Client: Which surface of the target does this binder cover? The target is a DUF6265 domain-containing protein from Hyphomonadaceae, and the design is a 75-residue minibinder.

Target sequence: MIRLTLCLLAFGACSTATHAEEADPNRLDWLTGCWQGDDGMTREVWSGSEDGYYFGYSVVLKDGHAVFFEQMRIDPAPLPVFNAYPRGNGPSAFPATSLSDARITFANPEHDFPQKIEYWREGDSLRALISKMDGSSPGAFNYTPCTDP

Starting binder: QKRELSILSMTAFVKFNRFNMAHNAALKAGDVEGVRRTLRELRAEIAAAGDPEEKEELEEILEMLEDEFEEAQAQ

Co-folded model of the target and the binder:
């Protein structure tokens, strides 16, 4: 029966504005700010939202010398994509695989390391975990808001 | 100014973070056996490392932590 095809055309369903709901440009605001690691060396900073984009960096200082740094960008649509620039090299892209209230998981199974990047809030703390897909080789980071310099 | 680490790869940085935290906690506690255990575990990681760049980075970390331990023992 071919009338279903005509019904789709005659209904003008294509003319109904199919508004894909725009992603909330502030959905990752819980990530923003200055974060100091409990290791005493790591600082991670995330900008406020720029139309759903978030920009950040992580730096690790031991005795006044950088031992690691990374720049980051999260792209907004339709699910976020984490773009990592460790030591300025990149991007390595990690699409989100899940997003819920104050928790996000990014993954790239084709990357050497990390393959998975997780962020979540616990009260005033920010938690981060990087690992392989199966959770092996974990790097865990426990952050609190920076104290002013 | 004795020793500065190179800027580490991601893999070496994660291991540095773990070992440096354990090392400093043991030093602050005066736990000499804890420090020695940490250094032994790092040596095992070096022995197990297949990537030459990672191995070299972990060796830099080990030398730094050994220097810190030696300095702490000397006062």

Consultant: It covers strands bearing the target's hydrophobic V60, V67 and F68, along with K62 and the loop residues R87 and F113. The binder's opening loop pairs backbone to backbone with target V67, helix 1 rests on the hydrophobic patch, and helix 3 reaches target K62. Every structure and outcome here is a computed prediction, with no laboratory measurement behind it. Each mutant is compared with its parent, the best design so far.

Client: How would binding shift if the binder took on M10S and E68A?

Consultant: It is predicted to weaken, so the parent stays. Binder M10 nestles against target F68, P86 and P114, while binder E68 forms a salt bridge with target K62. Losing that bulk or that charge could matter, but the mutant cannot be placed reliably on the target.

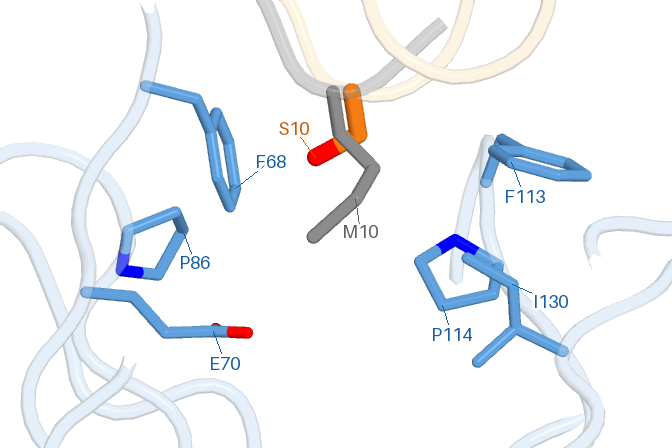
M10S near target F68, P86 and P114, with the old side chain gray, the new one orange and target residues blue. In every panel, a dashed line is a polar contact in that particular model; the description keeps to bonds found in a majority of the models.

Client: Could you help me understand how E68A alone affects recognition of the target?

Consultant: Recognition is predicted to suffer. The new pose is uncertain, but alanine cannot pair with target K62. That bridge seems to be worth more than any relief from repulsion by the target's nearby D63.

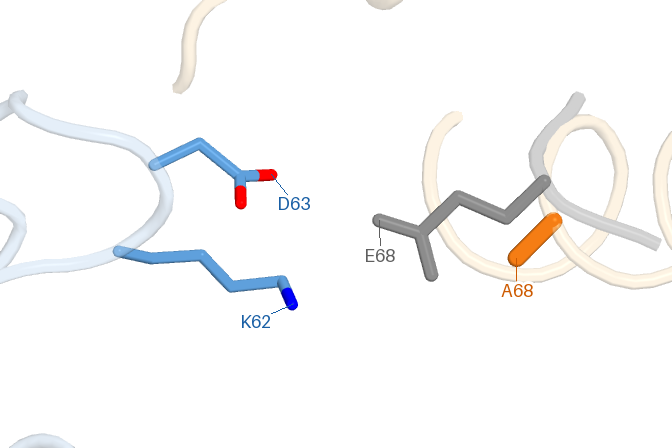
E68A beside target K62 and D63.

Client: What's the likely effect of E68R?

Consultant: A loss in binding is expected, again without a dependable pose. Arginine might complement target D63, but it would also bring a positive charge toward target K62. Both replacements suggest that an acid suits this spot, and E68 stays.

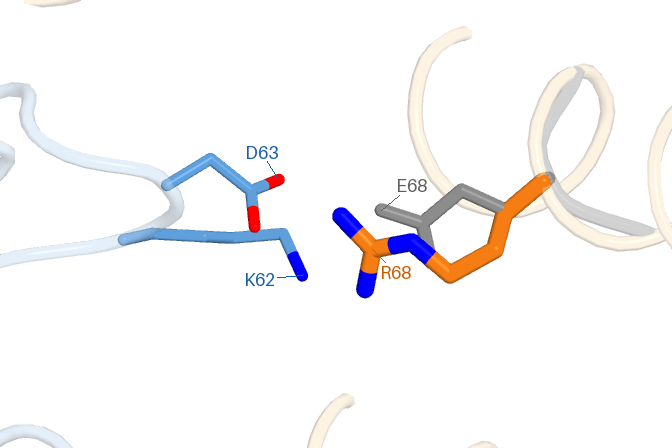
E68R laid onto the parent's pose, with target K62 and D63.

Client: Would you expect F13L to help the binder engage the target?

Consultant: Yes, it should help, and this mutant becomes the parent. Leucine keeps the ring's contacts with target V60 and F68, while binder M10 now reaches target I130 and binder V14 reaches target G139. The smaller side chain may let helix 1 settle more snugly.

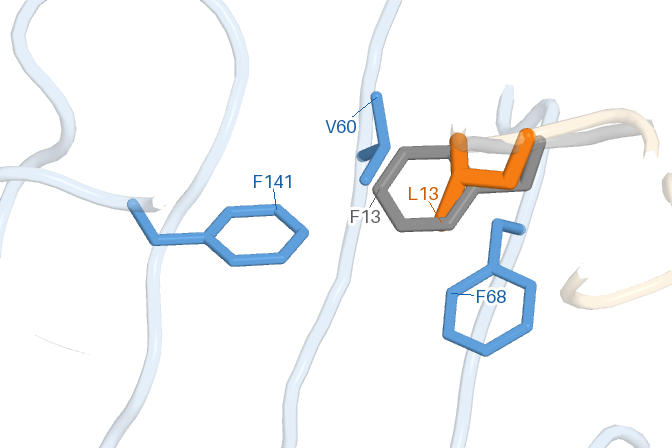
F13L with target V60, F68 and F141.

Client: How would binding shift with L8D and L13F together?

Consultant: It is expected to weaken, so neither is kept. Binder D8 forms a salt bridge with target R87, and F13 adds target F141. However, the backbone bond to target V67 passes from binder residue 8 to I7, and the loop loses packing against target H65, A66 and F69. That slip may be costly, though undoing F13L could also explain the loss.

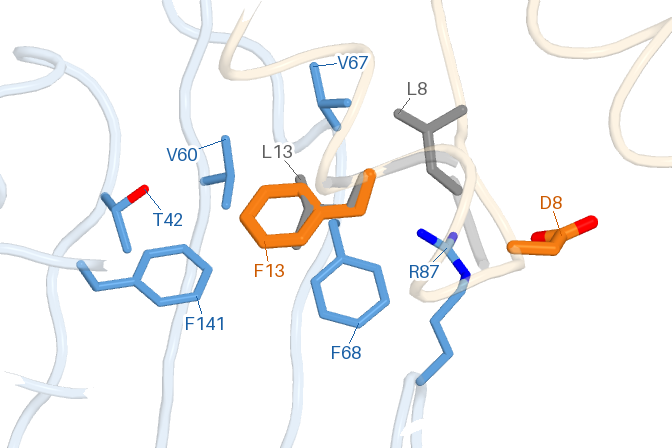
L8D and L13F with target V60, V67, F68, R87 and F141.

Client: I wonder how S9E affects recognition.

Consultant: Predicted recognition suffers greatly, so serine stays. Binder S9 only grazes target F68 and R87, and the mutant has no trustworthy placement. Such light contacts don't explain so large a loss, although a longer, charged side chain may simply lack room.

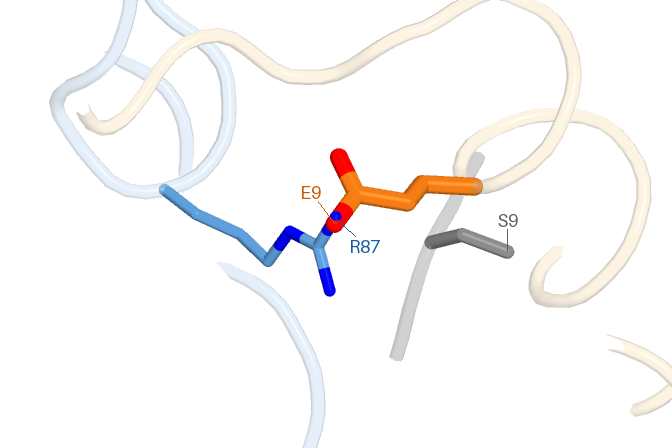
S9E laid onto the parent's pose, near target R87.

Client: What's the likely effect of L5V with L8P?

Consultant: The predicted effect is a loss in binding, and both are dropped. Binder L5 leans on target V67, and L8 hydrogen-bonds to its backbone. Proline lacks an amide hydrogen and could disrupt that pairing, while valine shortens the reach at position 5. With the pose uncertain and the changes combined, neither can be singled out.

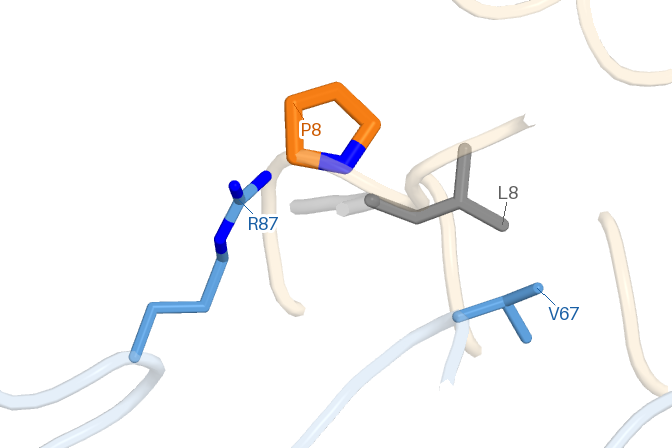
L8P with target V67 and R87.

Client: Would you expect F16M to help engagement?

Consultant: No, it should hinder it, so F16 remains. In the parent, this helix 1 ring lies against target M41 and K62. Flexible methionine may be a poor substitute for that broad, flat surface, though its own contacts can't be predicted with confidence.

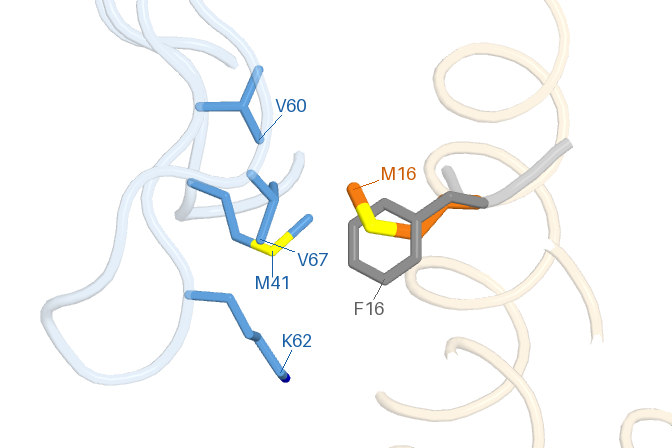
F16M among target M41, V60, K62 and V67.

Client: How would binding shift if the binder took on N17L?

Consultant: It is predicted to strengthen a great deal, making this the new parent. Asparagine in helix 1 only brushes target D39, M41 and F141, whereas leucine sits against the F141 ring. The gain plausibly comes from covering an aromatic surface with a nonpolar side chain, and leucine also tends to favor helices.

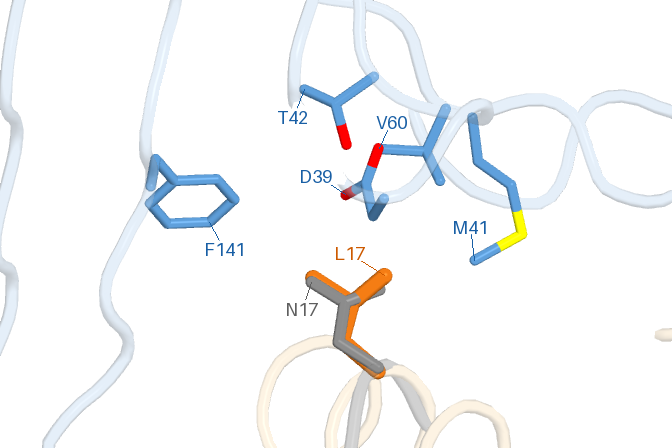
N17L with target D39, M41 and F141.

Client: Can you help me understand what E53D does to recognition?

Consultant: It looks essentially the same in the prediction, so the parent stays. Binder E53, in helix 3, forms a salt bridge with target R87, while the shorter aspartate makes no lasting contact. That bridge appears to contribute little.

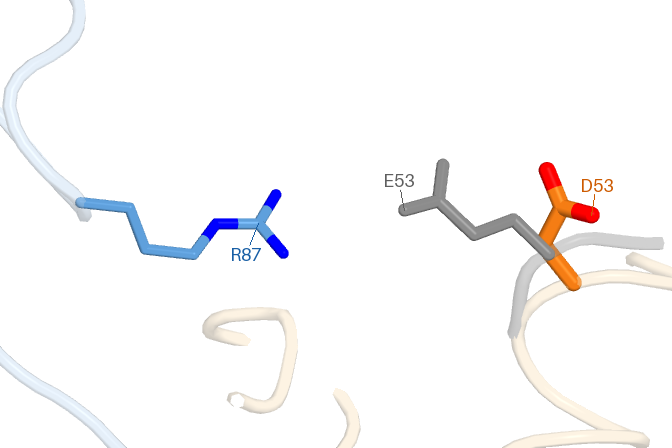
E53D near target R87.

Client: And the likely effect of E53Y?

Consultant: Likely no real change, and it isn't carried forward. Tyrosine also gives up the bridge to target R87 without finding a stable partner, which supports the idea that this pairing is dispensable.

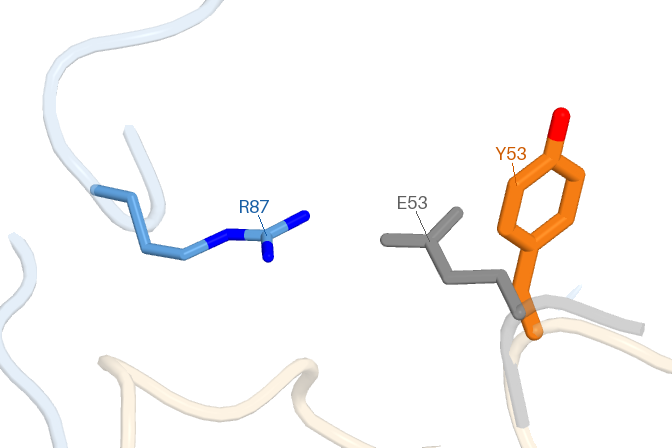
E53Y near target R87.

Client: Would you expect L17F to help the binder engage?

Consultant: No, it should hinder engagement, so leucine stays. The ring keeps target F141 and adds M41 and V60, but binder V14 loses target I130 and G139, and binder F16 loses target V67. The extra bulk may lever its neighbors away from the surface.

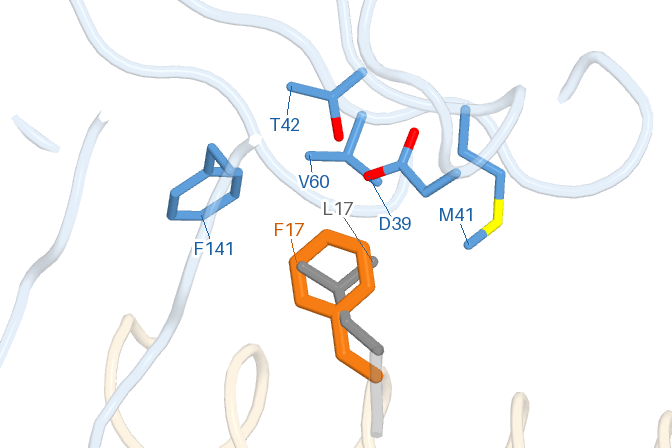
L17F with target M41, V60 and F141.

Client: How would binding shift with M21K and N24E?

Consultant: It is expected to strengthen, and both pass into the parent. In helix 1, binder N24 hardly reaches target K62, whereas E24 forms a salt bridge with it. Binder position 21 has no persistent target contact before or after. The bridge is a tempting explanation, but neither change is tested alone, so the credit belongs to the pair.

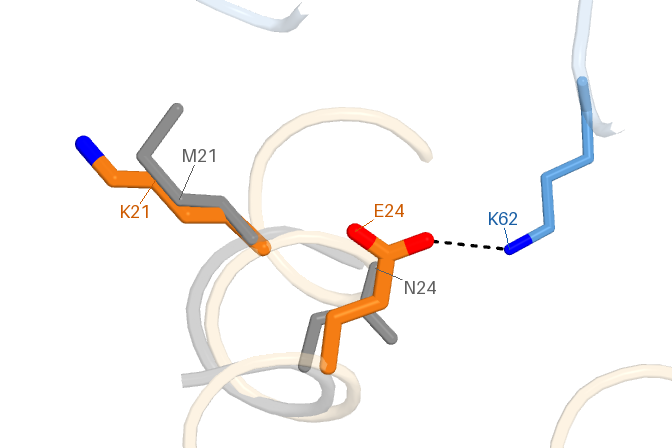
M21K and N24E with target K62.

Client: I wonder what L8F and R18K do to recognition.

Consultant: Recognition is expected to suffer, so neither is adopted. Binder F8 keeps leucine's backbone bond and packing with target V67, and position 18 has no steady partner either way. Elsewhere, binder E4 loses its hydrogen bond and packing with target H65. A disturbed opening loop may be responsible, though which change disturbs it is unclear.

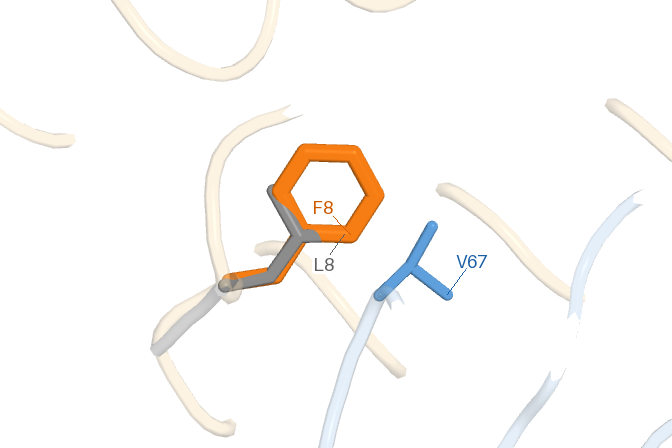
L8F beside target V67.

Client: What's the likely effect of S6G?

Consultant: Likely no real change, leaving the parent in place. Binder S6 skims target V67, and glycine only skims A66 and V67, so this loop side chain seems to add little.

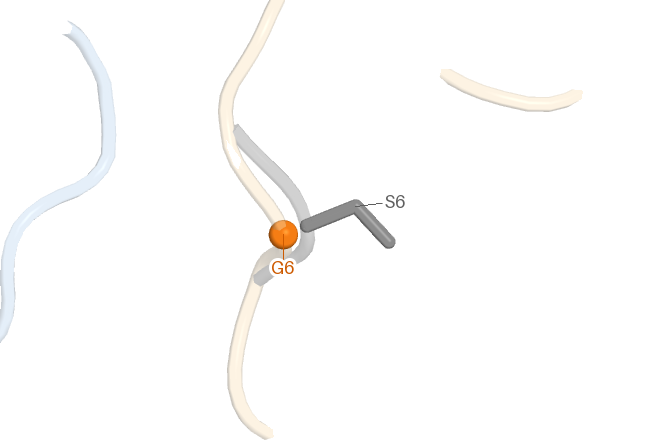
S6G, with no target residue close enough to be drawn.

Client: Would you expect A49T to help engagement?

Consultant: No, it should hinder it, and alanine stays. Neither residue at this binder loop position holds a target contact, so the effect is presumably indirect. Binder E4 loses target H65 and binder L5 loses target V67, while the binder's K2, R3 and L5 meet H65 instead. The contacts don't reveal how threonine would cause that rearrangement.

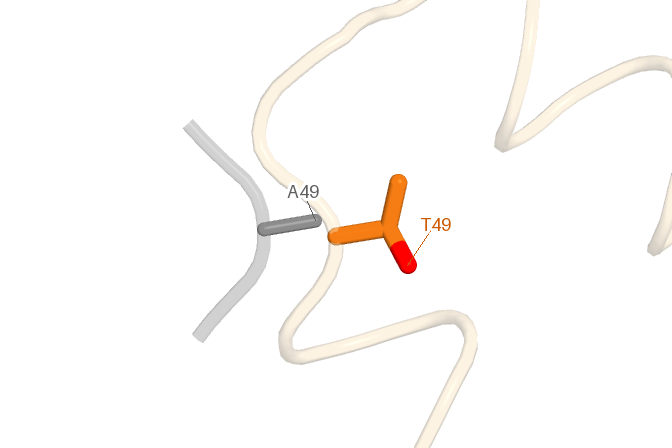
A49T, with no target residue near enough to be shown.

Client: Which design comes out best overall?

Consultant: The one carrying F13L, N17L, M21K and N24E. It is predicted to bind far better than the starting design, and its interface is modelled with confidence.

Final binder: QKRELSILSMTALVKFLRFNKAHEAALKAGDVEGVRRTLRELRAEIAAAGDPEEKEELEEILEMLEDEFEEAQAQ

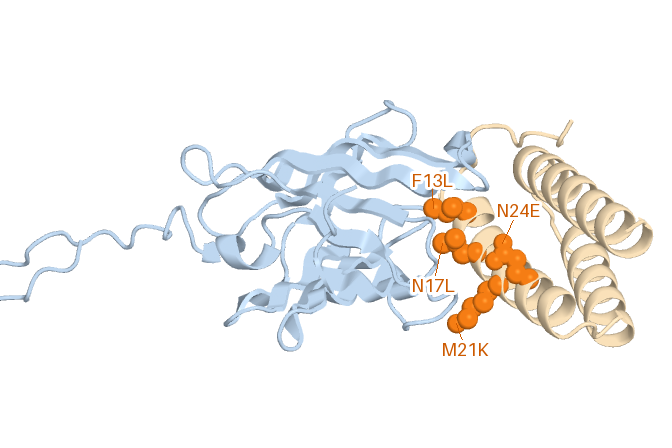
The whole final complex, with the target pale blue, the binder pale orange and the side chains that differ from the start as orange spheres.

Client: So what does this target want from a binder?

Consultant: The predictions favor a carefully sized hydrophobic face on helix 1. Binder M10 and V14 cover target F113 and I130, L13 meets target V60 and F68, and L17 meets target F141. Leucine does better than phenylalanine at both 13 and 17, yet position 16 prefers phenylalanine to methionine, so size has to be judged site by site.

They also favor acidic and polar partners around target K62. Binder E68 does better than alanine or arginine, N20 supplies a hydrogen bond, and E24 adds a salt bridge, though its benefit is seen only together with K21. Salt bridges are not all equal, since the one from binder E53 to target R87 can go at little predicted cost.

Finally, they favor keeping the binder's opening loop in register, with E4 at target H65, I7 against target A66 and F69, and the L8 backbone paired with target V67. Glycine is tolerated at position 6. Glutamate at 9 is the clearest thing to avoid, and threonine at 49 is also disfavored. Mutants with aspartate, proline or phenylalanine at 8 all fare worse too, although each carries a second change.